Comparing minibinder variants against bacterial dihydrofolate reductase

The target was a bacterial dihydrofolate reductase: MLISLIAAMTPGRAIGVGGKLPWHLPADLKRFKLITRGHTVIMGRKTFNSIGRALPNRHNFVLSRSTPNPLPADTHWFTDLPAALAAAERQGETEAFIIGGGEVYTAALPQAHKLYLTLVHQPEPPNADAWFPQWRQEQWQLTEKSSAPEMDFLTYTRQ

The starting minibinder was: SLEEILKKMQRIVAKGGNPTEADEDEFISLYNEFDRVQKEEKATYGIEVDFLKVYELWRKFML

Predicted starting complex, target first:
Amino acid sequence: MLISLIAAMTPGRAIGVGGKLPWHLPADLKRFKLITRGHTVIMGRKTFNSIGRALPNRHNFVLSRSTPNPLPADTHWFTDLPAALAAAERQGETEAFIIGGGEVYTAALPQAHKLYLTLVHQPEPPNADAWFPQWRQEQWQLTEKSSAPEMDFLTYTRQ
Amino acid sequence: SLEEILKKMQRIVAKGGNPTEADEDEFISLYNEFDRVQKEEKATYGIEVDFLKVYELWRKFML
């Protein structure tokens, strides 16, 4: 099973301000949907609360130390990342996507195979509270790059 | 005009939760046109507020 991280970030790796991005990037949202649709998406509880619902046409896995009762519709809850990854693999998932936040990205990065990054051409938000982890570029090969207005789409594969 | 662009974006969002690929592409094009024209012509406060509301509704559909 491939483990992939997908994120939008500033050049300084900022990914959030109070659980949201200050940017409005409809092309990035379309790309995110097209890449992740039909797959397992794994997120922290704060990221789930920020989205406010299970993402349609995806297997929604939420990491939390506690499980709500009742569970939000169309979600599966896990206490840790290894448990969520093992469940996705047992269900025959070919590529699981880590969609945030910063703590979940940091936990997943050592075992990740692909990074789908959107580099946003925006100033660093002064009140950022979440960041994408720094990755060692010598361990990663840029395999795809494309540009759109106000952003670049980068795909890295682990060497 | 910015008002015409915004009305077109509002019409797309009013269709609700299953946008076609053509609707997605049109919304992205209108967004980029609005942003370009806004920077050139200085949008009024009221139209900027309505633009952000339309984008937030669209964001919920696209995720």

All structures and outcomes were computed rather than measured, with each effect judged by comparing predicted interfaces.

Round 1 tested V37L in the binder's second helix. The model could not place the starting design reliably on the target, so V37 had no assignable contacts. The modelled interaction stayed about the same, and the mutation was not kept. L37 made no consistent contact with the target, which may explain why its extra carbon mattered little.

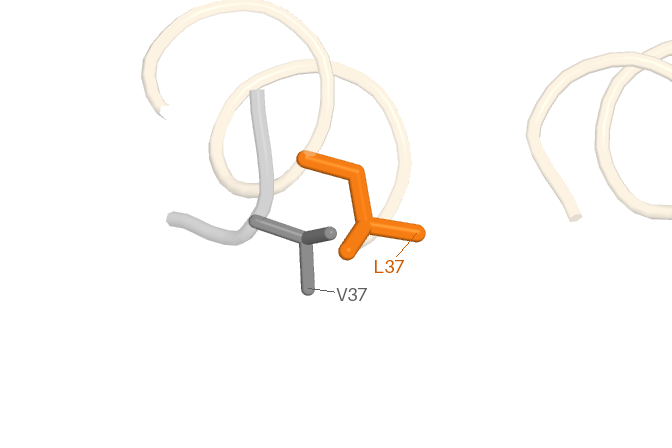
V37L is shown with the old side chain in gray and the new one in orange, with no target residue (blue in these close-ups) near enough to draw. Each close-up shows one of several predicted models, with close polar atoms joined by dashes; the description keeps to bonds found in a majority of the models.

Round 2 tried E24Q, removing a negative charge from the same helix of the starting design. By the model, the variant was less likely to bind. It too lacked a reliable placement, so contacts could not explain the difference.

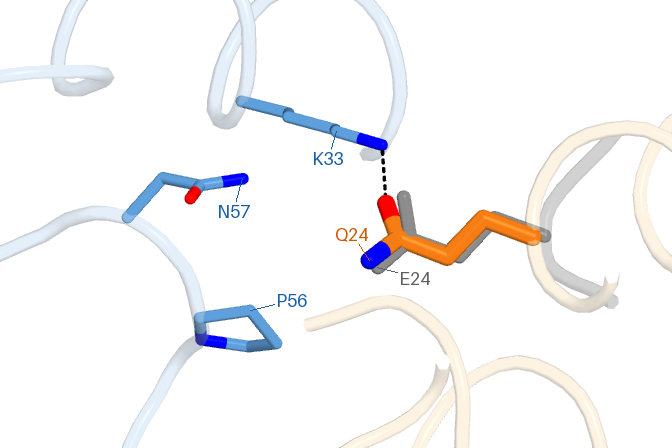
E24Q is shown with target K33, P56 and N57, with the old binder laid onto the new pose.

Round 3 made N32V, exchanging a polar amide on the second helix for a branched hydrophobic side chain. The modelled interaction got weaker, and the binding mode remained uncertain. Valine is a poor helix former, but so is asparagine, and the cause was unclear.

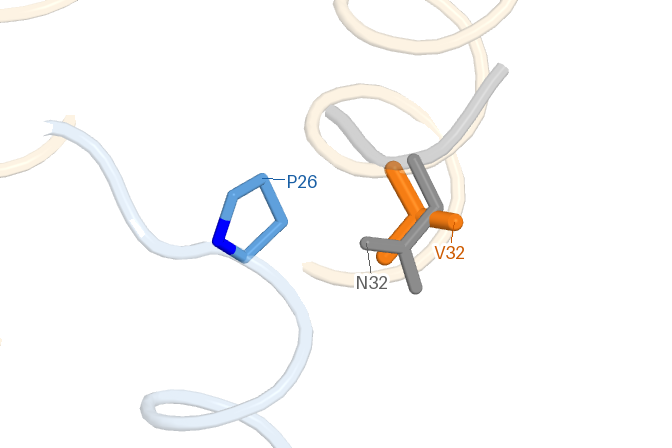
N32V is shown with target P26, with the old binder superimposed on the new pose.

Round 4 introduced D25P, again in the second helix of the starting design. Binding became less likely in the model, and no dependable pose emerged. Proline lacks the backbone NH used in helical hydrogen bonds, and it also removed a charge here, so either change could have contributed.

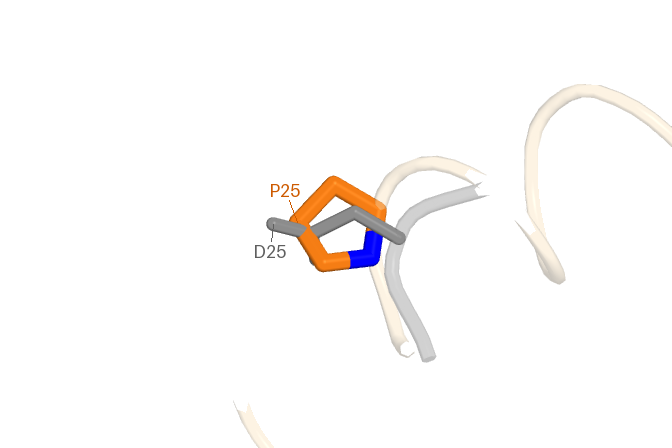
D25P is shown with the old binder laid onto the new pose and no target residue near enough to draw.

Round 5 put an aromatic ring at the same position with D25F. The modelled interaction weakened, still without a settled pose. Since two very different replacements both fared worse, the aspartate itself was probably useful.

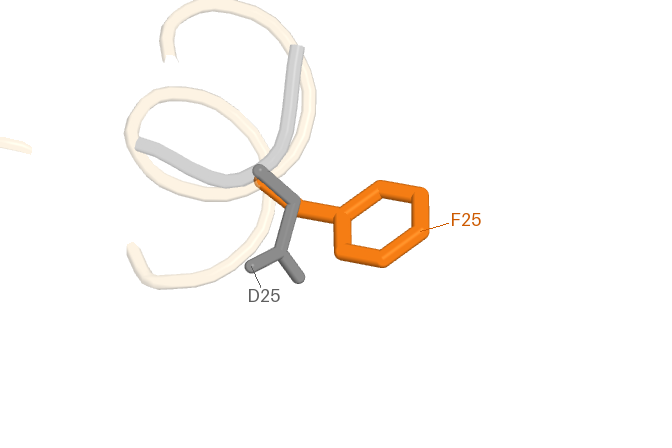
D25F is shown with the old binder overlaid on the new pose and no target residue within drawing range.

Round 6 applied G17Y/Y55L to the starting design, changing a loop glycine and a tyrosine on the third helix. By the model, this variant was far more likely to bind, and it became the parent sequence. The binder now had a defined pose, with its Y17 against target R53 and its L55 against target H24. A tyrosine ring can lie along an arginine side chain, and leucine may have fitted beside the histidine more easily than tyrosine did. Neither mutation was tested alone, so the credit could not be divided.

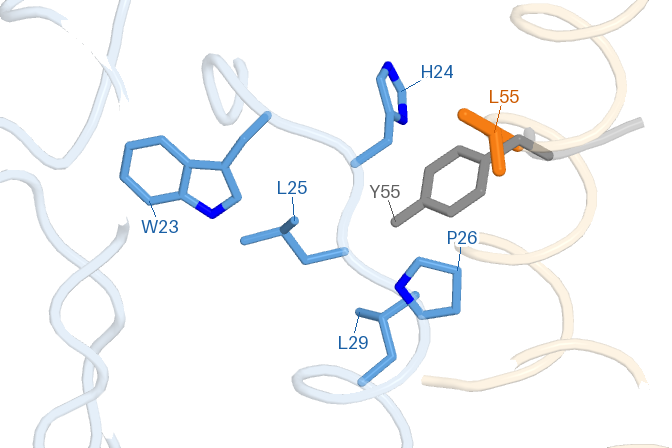
Y55L is shown with target W23, H24, L25, P26 and L29.

Round 7 combined Y17N/I28V/V49I. In the parent sequence, Y17 touched target R53, I28 on the second helix rested on target P26, A27 and K30, and V49 on the third had no regular partner. The modelled interaction got weaker. N17 made no lasting contact, V28 kept target P26 and A27 but lost K30, and I49 stayed out of the interface. The packing lost by the two shortened side chains was a plausible cause.

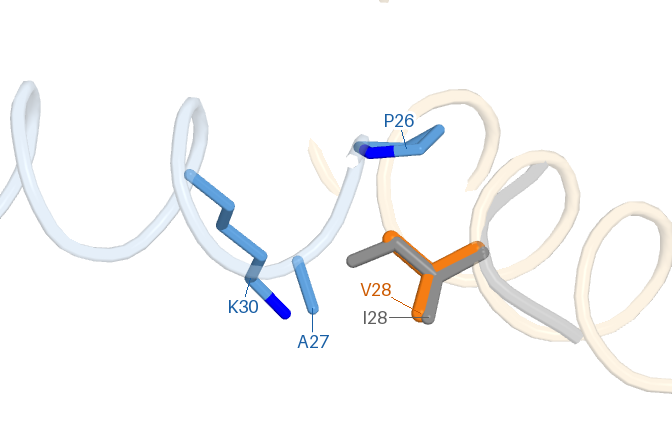
I28V is shown with target P26, A27 and K30.

Round 8 tested E21Y, at a second-helix glutamate that only grazed target K30. The model rated binding less likely. Y21 packed against target R37 and N57 and hydrogen-bonded to the backbone of target G38, and the binder shifted. Its P19 reached target P56 and N57, and its E24 packed against target K33. However, binder D25 lost its salt bridge to target K30, and binder F27 and I28 left target P26. The new contacts were apparently worth less than those they displaced.

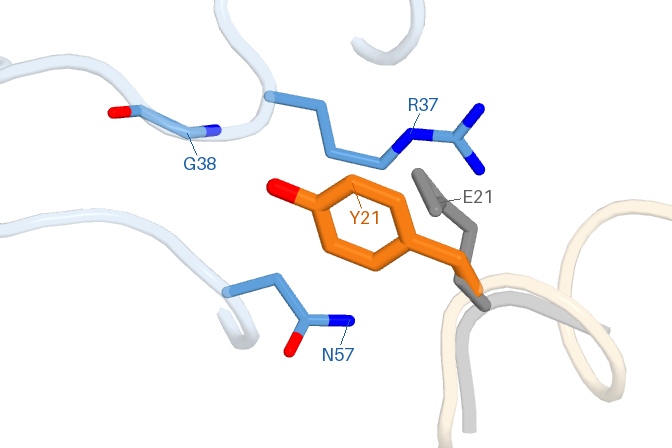
E21Y is shown with target R37, G38 and N57, with the old binder laid onto the new pose.

Round 9 paired Y31Q/E56S. Binder Y31, on the second helix, lay against target P26 and hydrogen-bonded to the backbone of target H24, while E56, on the third, packed against that histidine. The modelled interaction became much weaker, and the binder could no longer be placed with confidence. Aromatic rings pack well on proline, so losing the ring may have hurt, although the serine could also have been responsible.

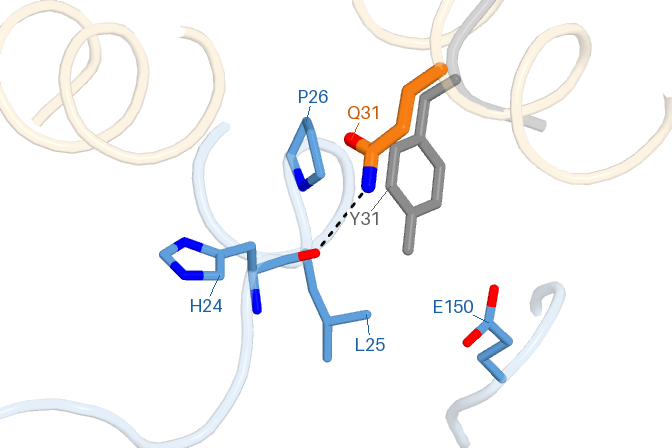
Y31Q is shown with target H24, L25, P26 and E150.

Round 10 made F27L, replacing another second-helix ring that touched target P26. This variant was less likely to bind, by the model. L27 had no persistent contact with the target, suggesting that hydrophobicity alone was insufficient and that the position needed the reach or flat face of phenylalanine.

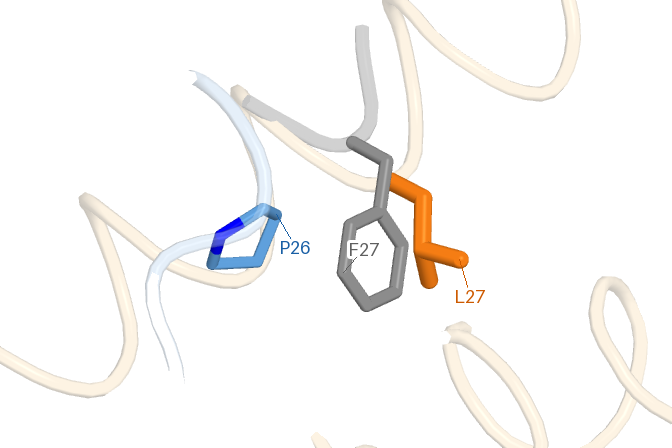
F27L is shown with target P26.

Round 11 tried N32I/K60E. Binder N32 sat against target P149, and K60, on the third helix, hydrogen-bonded through its backbone to target R53. Predicted binding became far less likely, and the pose was no longer reliable. A backbone hydrogen bond does not require a particular side chain, so the earlier contacts offered no clear explanation.

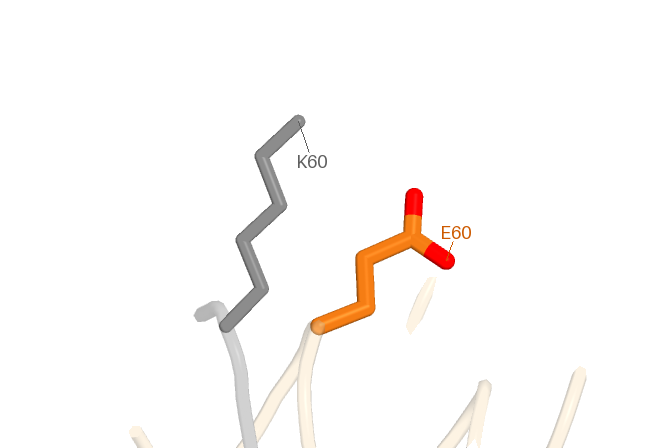
K60E is shown with the variant laid onto the earlier design's pose and no target residue near enough to draw.

Round 12 altered the third helix with E56A/W58F/R59M. Binder E56 had touched target H24, W58 had touched target P26, and R59 had reached target L21 and L29. The modelled interaction was essentially unchanged, and the parent sequence was retained. A56 and F58 made no stable contacts, but M59 spread across target H24, L25, P26 and L29. Binder L55 gained target P26 and the backbone of binder M62 bonded to target K33, while binder F27 lost target P26 and binder L63 lost target F32. The gains seemed to offset the losses.

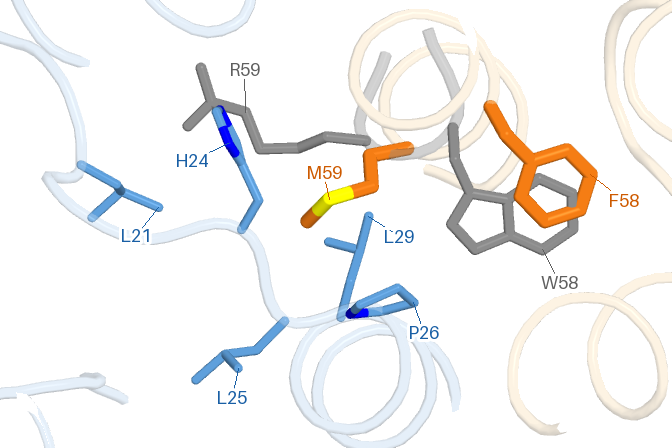
R59M and W58F are shown with target L21, H24, L25, P26 and L29.

Round 13 tested E24D, at a binder glutamate that formed a salt bridge with target K33. The modelled interaction weakened sharply, leaving no trustworthy pose. Aspartate has the same charge but is one methylene shorter, so the salt bridge probably depended on reach. Aspartate's lower helix propensity may have added to the cost.

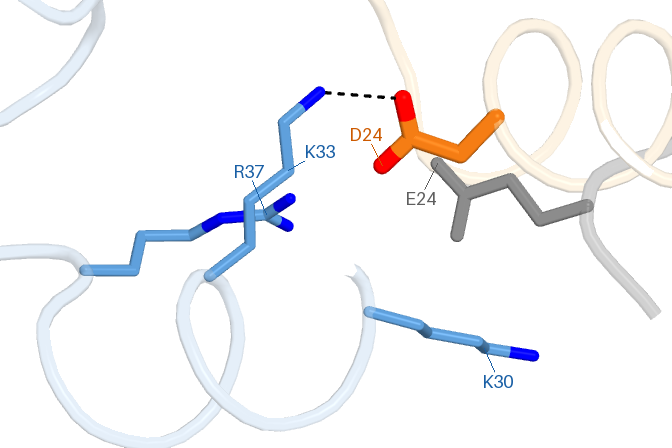
E24D is shown with target K30, K33 and R37.

Round 14 combined E24F/I28V, changing both the partner of target K33 and the isoleucine lying on target P26, A27 and K30. By the model, binding was far less likely, and the placement became uncertain. Phenylalanine cannot form a salt bridge, which fitted the earlier sensitivity of binder position 24, but the smaller valine may also have contributed.

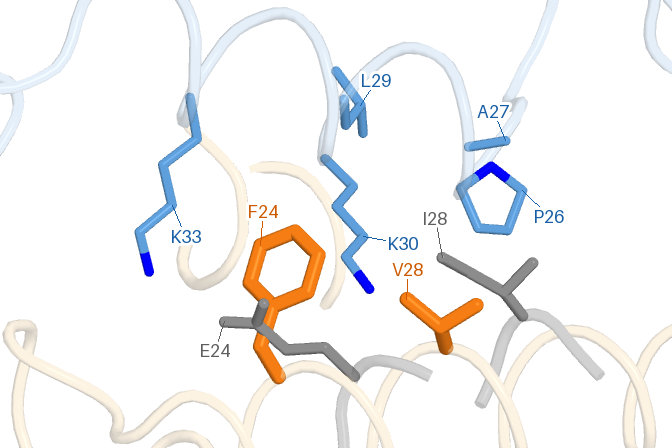
I28V and E24F are shown with target P26, A27, L29, K30 and K33.

Round 15 introduced E21F/L63R. Binder E21 only brushed target K30, whereas the terminal L63 nestled against target L29, F32 and L55 and hydrogen-bonded through its backbone to target R58. The modelled interaction got much weaker, with no defined pose. A positive charge would be expected to suit that hydrophobic patch poorly, especially near an arginine. However, an aromatic residue at binder position 21 had already been unfavorable alone, so both mutations were suspect.

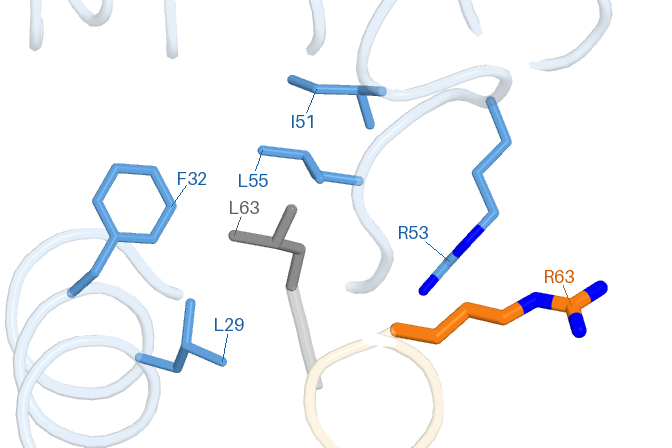
L63R is shown with target L29, F32, I51, R53 and L55, with the variant laid onto the earlier design's pose.

Round 16 made Y31F/V37L/F61Y. Binder Y31 contacted target P26 and the backbone of target H24, V37 had no regular partner, and F61 on the third helix lightly touched target R53. The modelled interaction got stronger, and all three mutations entered the parent sequence. F31 stayed on target P26 without the hydrogen bond, L37 remained out of contact, and Y61 still only skimmed target R53. The hydroxyl at binder position 31 thus appeared dispensable, but these contacts did not explain the gain.

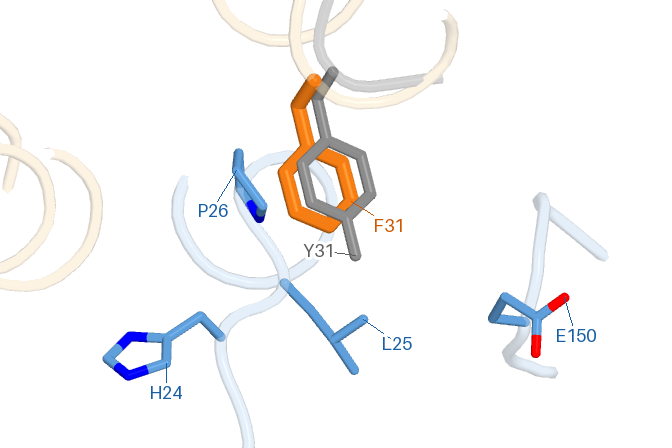
Y31F is shown with target H24, L25, P26 and E150.

Round 17 tested E56S/R59Y. In the new parent sequence, E56 leaned on target H24, while R59 packed against target L21 and L29 and hydrogen-bonded to target H24 and the backbone of W23. The variant was far less likely to bind, by the model. S56 scarcely reached target H24, and Y59 packed against target L21, H24, L25 and L29, bonding to the L25 backbone. Binder E24, F31 and L63 gained packing with target K30, L25 and I51 respectively, while binder M62 lost target K30. A rigid ring may have suited this site less than flexible arginine or methionine, though the effect of E56S could not be separated.

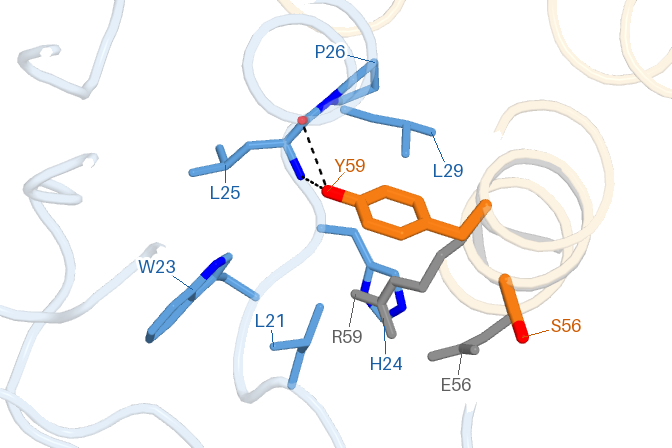
R59Y and E56S are shown with target L21, W23, H24, L25, P26 and L29.

Round 18 combined Y17N/E21R/I28M. Binder Y17 lay against target R53, E21 was at the edge of target K30, and I28 covered target P26, A27 and K30. The modelled interaction became far weaker, and the binder lost its clear placement. Possible causes included the missing ring, repulsion between the new arginine and target K30, and a poorer fit for methionine.

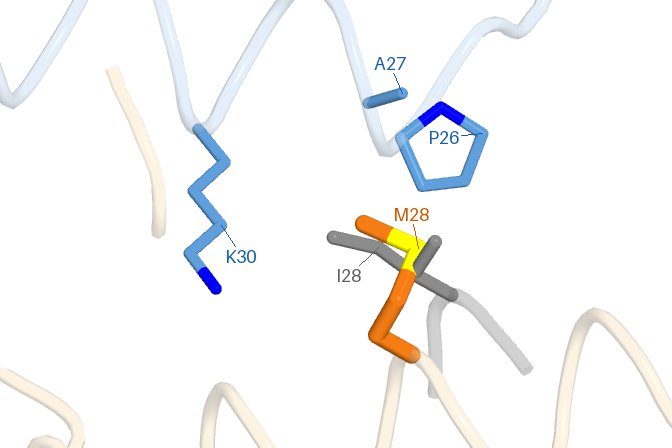
I28M is shown with target P26, A27 and K30.

Round 19 tried D35R, at a second-helix aspartate that lay close to target E150. By the model, the variant was more likely to bind, and it became the parent sequence. R35 formed a salt bridge with target E150, taking over from binder K39. Binder F31 also gained packing with target L25, as did binder N32 with target P149. Replacing repulsion between two acids with an attraction was the likely reason.

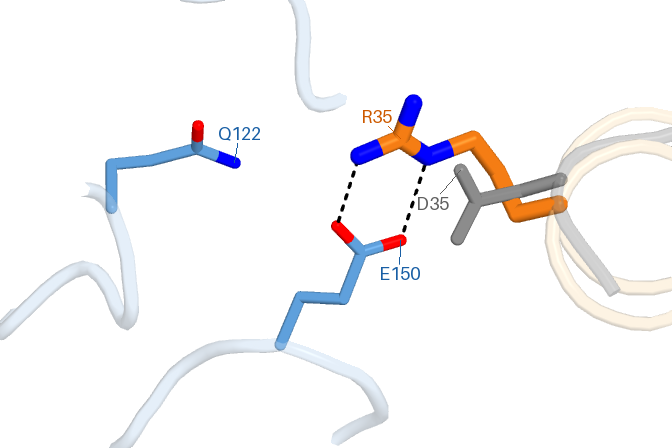
D35R is shown with target Q122 and E150.

The best design overall came from round 19 and carried G17Y/Y31F/D35R/V37L/Y55L/F61Y. Its interface was confidently predicted, and the model rated it far more likely to bind than the start. Its sequence was: SLEEILKKMQRIVAKGYNPTEADEDEFISLFNEFRRLQKEEKATYGIEVDFLKVLELWRKYML

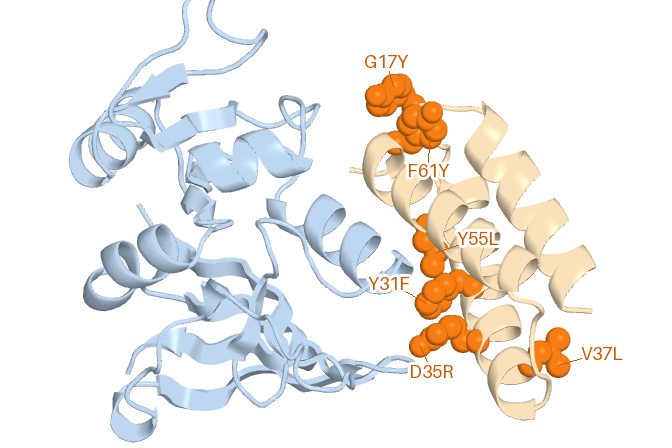
The whole final complex is shown with the target in pale blue, the binder in pale orange and the side chains that differ from the start as orange spheres.

The predictions favored a binder that surrounded target P26 with aromatic and aliphatic side chains, supplied here by F27, I28, F31 and W58. The ring at binder position 27 had the most direct support, whereas W58 could be replaced in combination with other changes. Binder R59, M62 and L63 extended the packing over target L29, with L63 also reaching target F32 and L55. Binder Y17 against target R53 and binder L55 against target H24 were strongly favored as a pair.

Around this core, the model preferred complementary charges on the binder: a full-length glutamate at 24 for target K33, aspartate at 25 for target K30, and arginine rather than an acid at 35 for target E150. It disfavored shortening or neutralizing binder E24, replacing D25 with proline or phenylalanine, and placing tyrosine at 21, leucine at 27 or valine at 32. Asparagine at 17, valine or methionine at 28, glutamine at 31, serine at 56, tyrosine at 59, glutamate at 60 and arginine at 63 also looked best avoided in the binder, though less certainly, because each was tested only alongside other mutations.